Interviewer: An isoleucine near the start of a target helix sits among side chains from two helices of a 94-residue minibinder. The target is the bifunctional DNA-binding transcriptional regulator/antitoxin of the YhaV-PrlF toxin-antitoxin module from Streptomycetaceae, or possibly one domain of it.

The target sequence is: MDGLPASVDHDILAHRSIAAIATIRETLGCTVHQAVDAYARRYEELRRDRPGDFRQELRGDRPKDFRPSPEE

The starting binder is: SFKELEKLLEKILNVLVKFQNLVNSAVDPKLPARVREKFMARFLKLVKLVHKNYEAKASEKIIEKIKKILIKTLKEIKKTLKEFQKIDAELRAN

Backbone model:
Amino acid sequence: MDGLPASVDHDILAHRSIAAIATIRETLGCTVHQAVDAYARRYEELRRDRPGDFRQELRGDRPKDFRPSPEE
Amino acid sequence: SFKELEKLLEKILNVLVKFQNLVNSAVDPKLPARVREKFMARFLKLVKLVHKNYEAKASEKIIEKIKKILIKTLKEIKKTLKEFQKIDAELRAN
């Protein structure tokens, strides 16, 4: 988690979840599951701490398909 | 083995990155965006399925069933991406 490129936050805020997950996996050298978990945690942090920074261009500012279940 | 399942998940993720790039640049992104969302939802469910079965120490028979599902999913996403890439190229030519 620490040491992730700033582009991960940028991608999350711009609703580019797939790119964020891919960058996390490449950067950390982790499993896809671990990258998805890291993405979900950072997404929730950004939604809580910086909700106004999320891009509003799409109606998907609450993407149902990207929430890990059941932890979400 | 579970390493094989992980490699298939990586391949699916990589194709979804290409799909996201298509949606971001497409002349008419509405349908590709909707289909990408459906594939992303399926991908997330498959990631959880692999993890659950890893934690449960699933049998090789179950691992092979999951492997076939991942291979089928990968092929479906690749085929669909190629179809949308062709449609987008035709729209740009006009």

What kind of evidence do we have?

Designer: Every structure and outcome here is computed, and none rests on a binding measurement. Each candidate makes swaps in the baseline, the best binder so far, and is compared with it.

Interviewer: How does Phe43→Val affect the bound state?

Designer: It is predicted to be greatly destabilised. Phe43, on the binder's second helix, rests against target Val32, and with valine the complex has no reliable modelled arrangement. The shorter side chain probably leaves a hydrophobic gap.

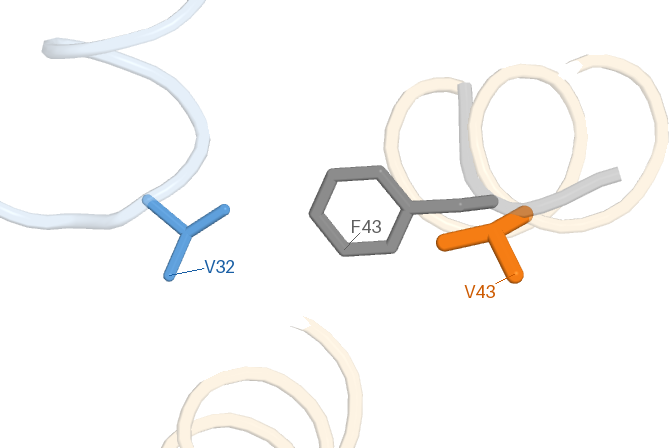
Phe43→Val overlaid on the baseline pose near target Val32, with the old side chain gray, the new one orange and target residues blue. The close-ups each come from a single predicted structure, whose polar contacts are dashed; some don't hold up in repeat predictions, and the text doesn't count them.

Interviewer: Is Val17→Pro + Lys48→Arg a stronger binder than the baseline?

Designer: No, it is predicted to be far weaker, with no dependable placement. Binder Val17 touches that central isoleucine, target Ile18, while binder Lys48 has no lasting contact. Proline probably disrupts the first helix, though the swaps aren't separated.

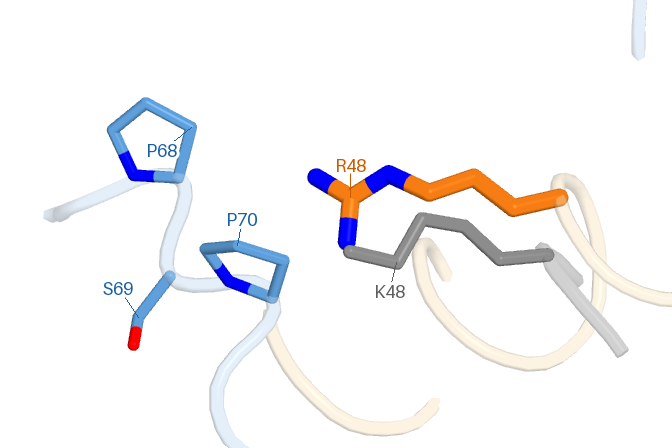
Lys48→Arg, with target Pro68, Ser69 and Pro70.

Interviewer: Does Gln20→Glu improve binding?

Designer: Yes, the predicted improvement is large, and this becomes the baseline. On the first helix, glutamine lies against target Arg16 and Ile18 and hydrogen-bonds to the backbone of Ala19. Glutamate keeps those contacts and adds bonds to the target backbone at Ser17 and Ile18. A helix's first turn exposes amide NH groups, which probably explains why a carboxylate suits this spot.

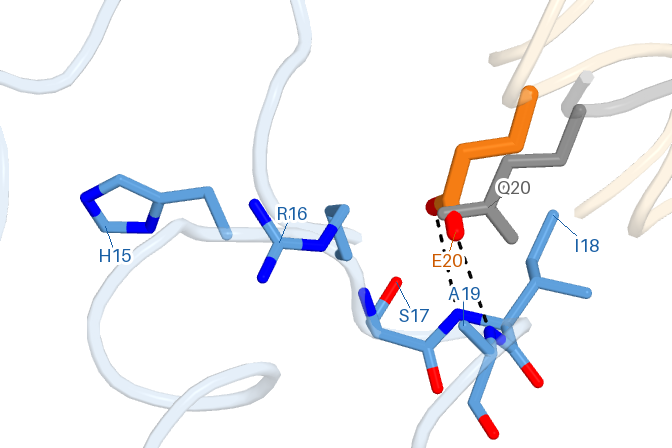
Gln20→Glu, with target Arg16, Ser17, Ile18 and Ala19.

Interviewer: What does Val47→Glu do to the bound state?

Designer: Its predicted stability is about the same, so valine stays. From the second helix, valine touches target Val32 and His33. In a shifted pose, glutamate hydrogen-bonds to His33 and touches Val36, while binder Arg36 gains a bond to the backbone of target His15. The cost of partly burying a charge may cancel those gains.

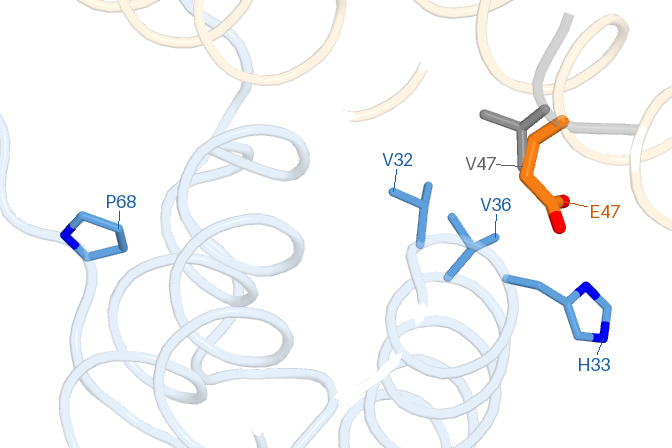
Val47→Glu, with target Val32, His33 and Val36.

Interviewer: Does Leu9→Met make a stronger binder?

Designer: No, the prediction is roughly equivalent, and leucine stays. The pose moves, but either side chain reaches from the first helix to target Val32, apparently supplying similar hydrophobic contact.

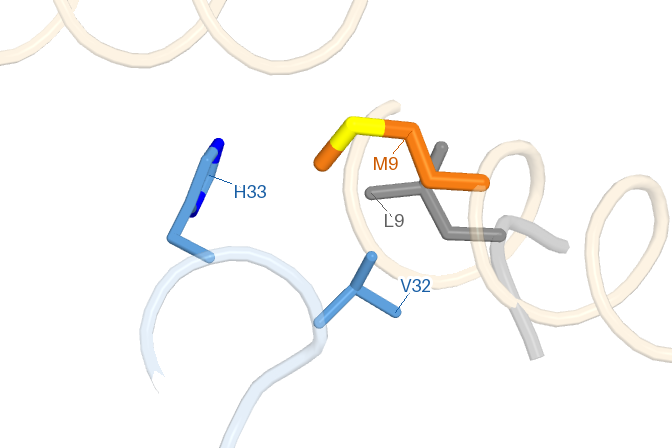
Leu9→Met, with target Val32 and His33.

Interviewer: Is Leu13→Val + Glu20→Tyr an improvement?

Designer: No, it is a large predicted regression, with no trustworthy pose. Binder Leu13 normally meets target Ile21 and Ala22. Valine shortens that reach, and tyrosine replaces the backbone-binding carboxylate with a bulky ring. Either swap could be responsible.

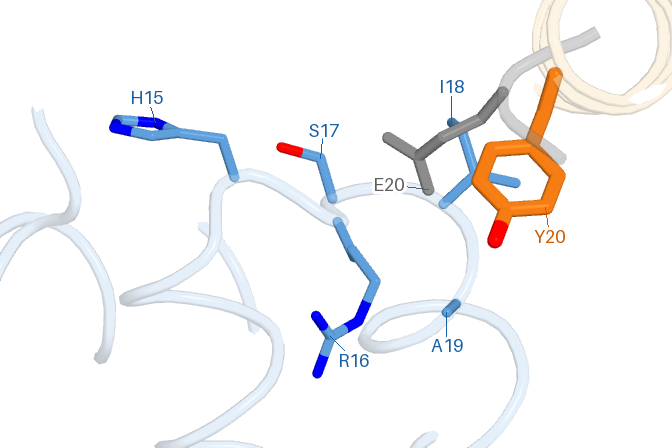
Glu20→Tyr, with the target stretch from His15 to Ala19.

Interviewer: How would you characterise the bound state with Glu20→Ile?

Designer: Strongly destabilised, in the prediction, and the binder's position becomes uncertain. Isoleucine's side chain cannot accept hydrogen bonds from the target backbone, so hydrophobicity alone seems insufficient here, even beside target Ile18.

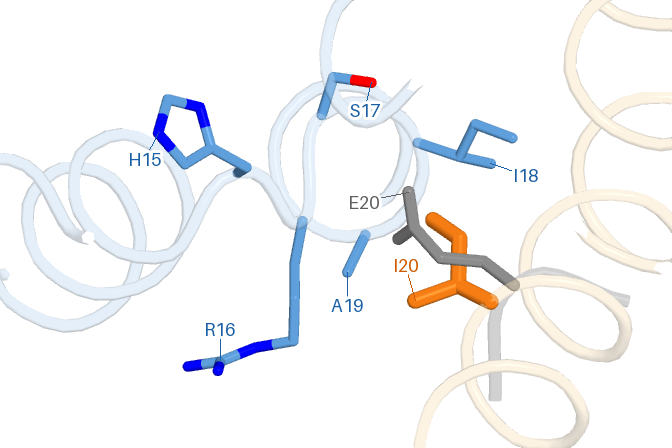
Glu20→Ile overlaid on the baseline pose, with target His15 through Ala19.

Interviewer: Is the Glu10→Val candidate stronger than the baseline?

Designer: Yes, it is predicted to be stronger, and Val10 joins Glu20 in the baseline. Glu10, on the binder's first helix, forms a salt bridge with target Arg25. Valine gives that up but still lies against the arginine as the pose shifts. Exposed salt bridges often contribute little, and valine may suit the arginine's hydrocarbon stem, but the contacts alone don't explain the gain.

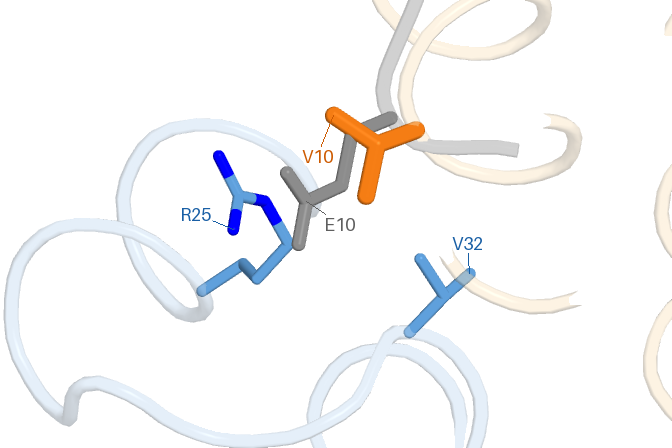
Glu10→Val, with target Arg25 and Val32.

Interviewer: Does Glu20→Gln + His51→Ile improve binding?

Designer: No, predicted binding falls sharply, and no convincing pose emerges. In the baseline, His51 on the binder's second helix hydrogen-bonds to target His33, which isoleucine's side chain cannot do. Glutamine removes the charge facing the target backbone. Its earlier comparison with glutamate makes it a suspect, but the histidine swap may also contribute.

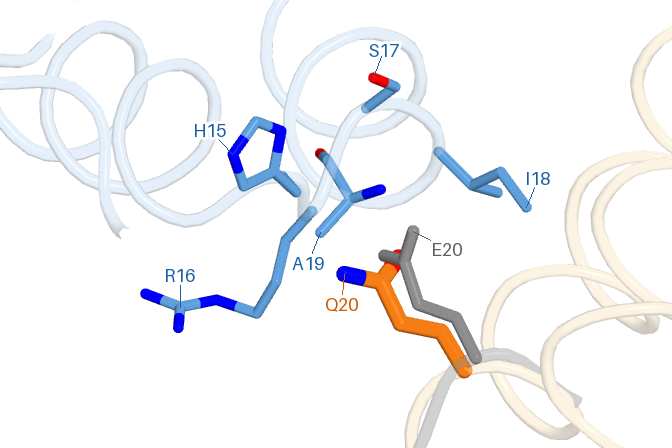
Glu20→Gln overlaid on the baseline pose, with target His15 through Ala19.

Interviewer: What is the impact of Ile69→Leu on the bound state?

Designer: It is essentially unaltered in the prediction, so isoleucine stays. The position is on the binder's third helix, and neither side chain keeps contact with the target.

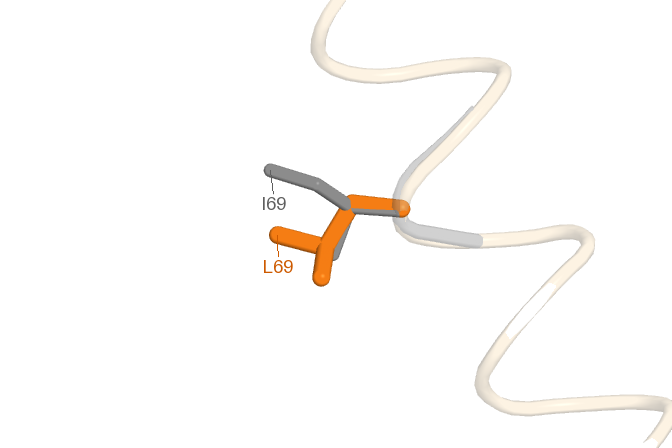
Ile69→Leu, with the baseline overlaid on the new pose and no target residue near enough to draw.

Interviewer: With Val10 now in the binder, does Leu9→Met bind more strongly?

Designer: No, it is again predicted to be equivalent and isn't kept. Both residues touch target Val32, suggesting that either similarly sized hydrophobic side chain will do.

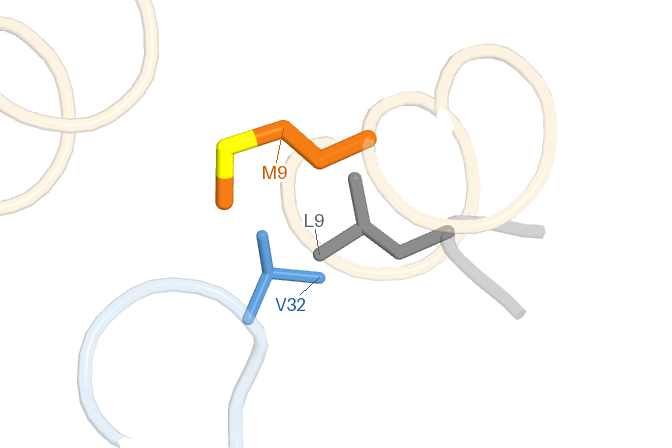
Leu9→Met, with target Val32.

Interviewer: Does Glu20→Arg represent an improvement?

Designer: No, a severe predicted regression, without a credible bound arrangement. Arginine puts a positive hydrogen-bond donor where glutamate accepts bonds from the target backbone. Nearby target Arg16 may repel it too.

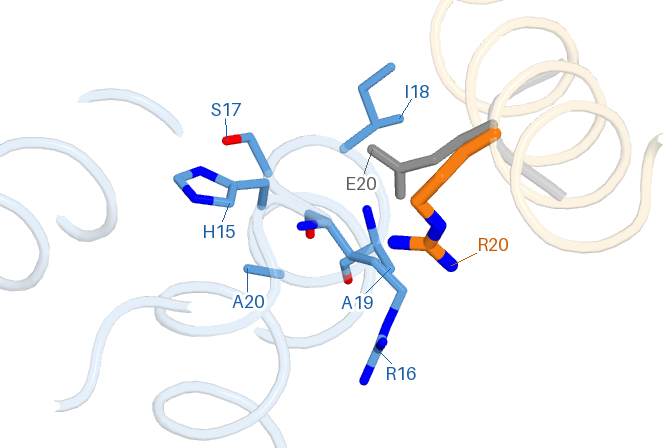
Glu20→Arg overlaid on the baseline pose, with target His15 through Ala20.

Interviewer: How does the bound state respond to Glu20→Asp + Arg36→Phe?

Designer: It is predicted to be stabilised, and both swaps enter the baseline. The pose shifts, and aspartate trades glutamate's hydrogen bonds for salt bridges with target Arg16 and Arg59, plus a bond from its own backbone to Arg59. It still touches target Ile18. On the second helix, phenylalanine loses arginine's bond to the backbone of target His15 but stays against Ile18, a plausible partner for a nonpolar ring.

Elsewhere, binder Asn21 gains a hydrogen bond to target Arg16, binder Val23 meets target Arg59, and binder Leu13 exchanges target Ile21 for Ile18. Neither swap can take the credit alone.

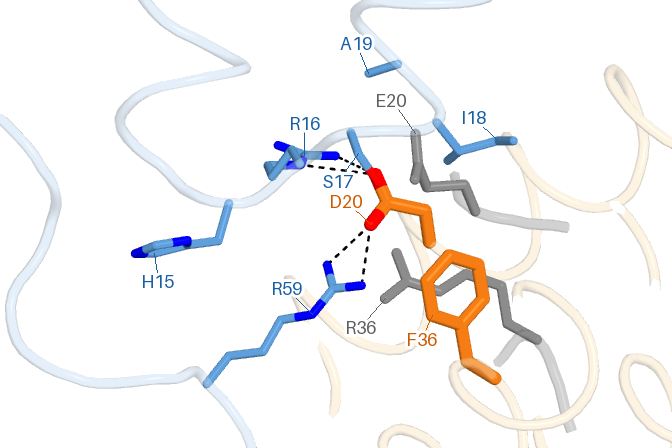
Glu20→Asp + Arg36→Phe, with target His15, Arg16, Ile18 and Arg59.

Interviewer: Is Asp20→Lys a stronger binder?

Designer: No, it is predicted to be much weaker. The salt bridges disappear, and lysine only grazes target Ile18 in an altered pose. Binder Asn21 and Asn24 lose target Arg16, and binder Val23 loses target Arg59, although binder Leu13 regains target Ile21. Repulsion from the arginines is a likely cause.

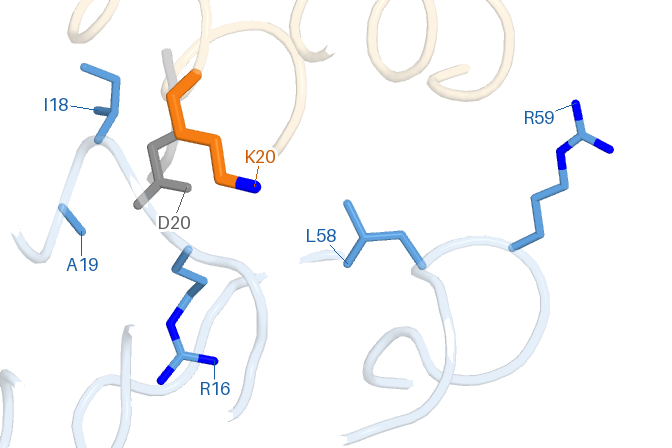
Asp20→Lys, with target Arg16, Ile18 and Arg59.

Interviewer: Does Ala33→Tyr improve binding?

Designer: No, predicted binding is neither better nor worse, so alanine stays. On the second helix, alanine just brushes target Gly60, whereas tyrosine lies against Arg59 and Gly60. However, binder Val17 loses target Ile18, and binder Val23 loses target Arg59. The gains, including binder Leu13 returning to target Ile21, may merely offset these losses.

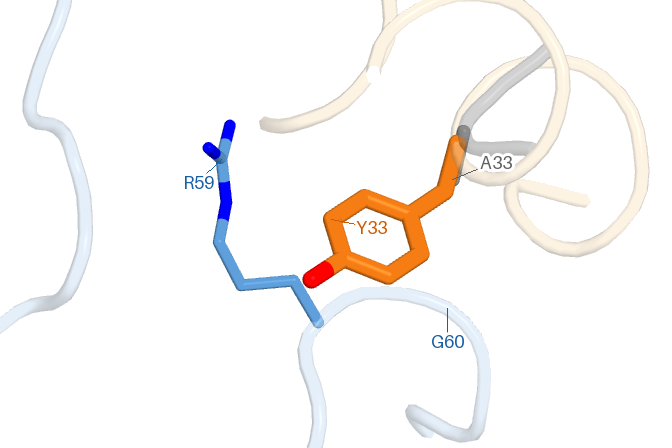
Ala33→Tyr, with target Arg59 and Gly60.

Interviewer: What happens to the bound state with Asn21→Lys + Val23→Glu?

Designer: It is predicted to be destabilised, so neither swap is kept. These first-helix positions lose their respective contacts with target Arg16 and Arg59. The pose shifts, and binder Asp20, though unchanged, loses its salt bridges and backbone hydrogen bond. Its neighbours may help position it, but their separate roles are unresolved.

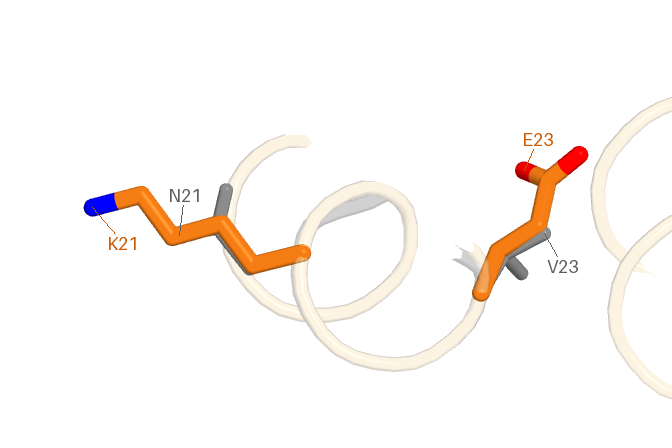
Asn21→Lys + Val23→Glu, with the baseline overlaid on the new pose and no target residue near enough to draw.

Interviewer: Which design comes out best overall?

Designer: The one carrying Glu10→Val + Gln20→Asp + Arg36→Phe relative to the start. It is predicted to bind far better than the starting binder, with a confidently modelled interface.

Its sequence is: SFKELEKLLVKILNVLVKFDNLVNSAVDPKLPARVFEKFMARFLKLVKLVHKNYEAKASEKIIEKIKKILIKTLKEIKKTLKEFQKIDAELRAN

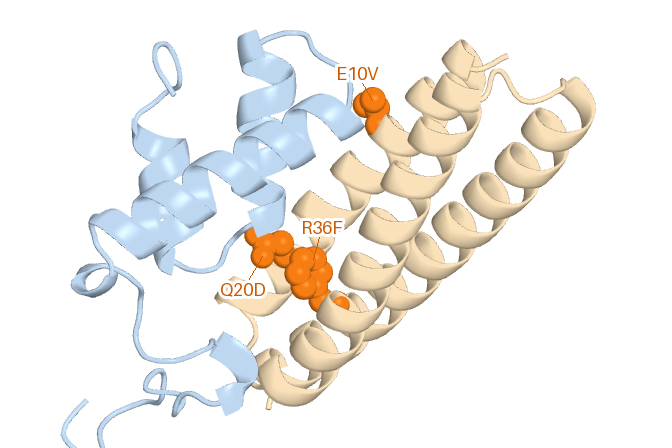
The whole final complex, with the target pale blue, the binder pale orange and the side chains that differ from the start as orange spheres.

Interviewer: What does this target want from a binder?

Designer: The predictions most clearly favor a carboxylate at binder position 20: glutamate to meet the target backbone from Ser17 to Ala19, or aspartate, seen only alongside binder Phe36, to bridge target Arg16 and Arg59. Glutamine, isoleucine and positive side chains all fare much worse there. They also favor keeping the binder's neighbouring Asn21 and Val23 as a pair.

The surrounding modelled interface is largely hydrophobic. Binder Leu13, Leu16, Val17, Phe36, Met40 and Phe43 enclose target Ile18, while binder Leu9, Phe43 and Val47 cover target Val32. On the binder, position 43 prefers the large ring to valine, position 9 accepts leucine or methionine, and position 10 prefers valine to glutamate despite facing an arginine. Proline in the first helix is probably best avoided, and an added contact offers little predicted benefit when it displaces existing ones.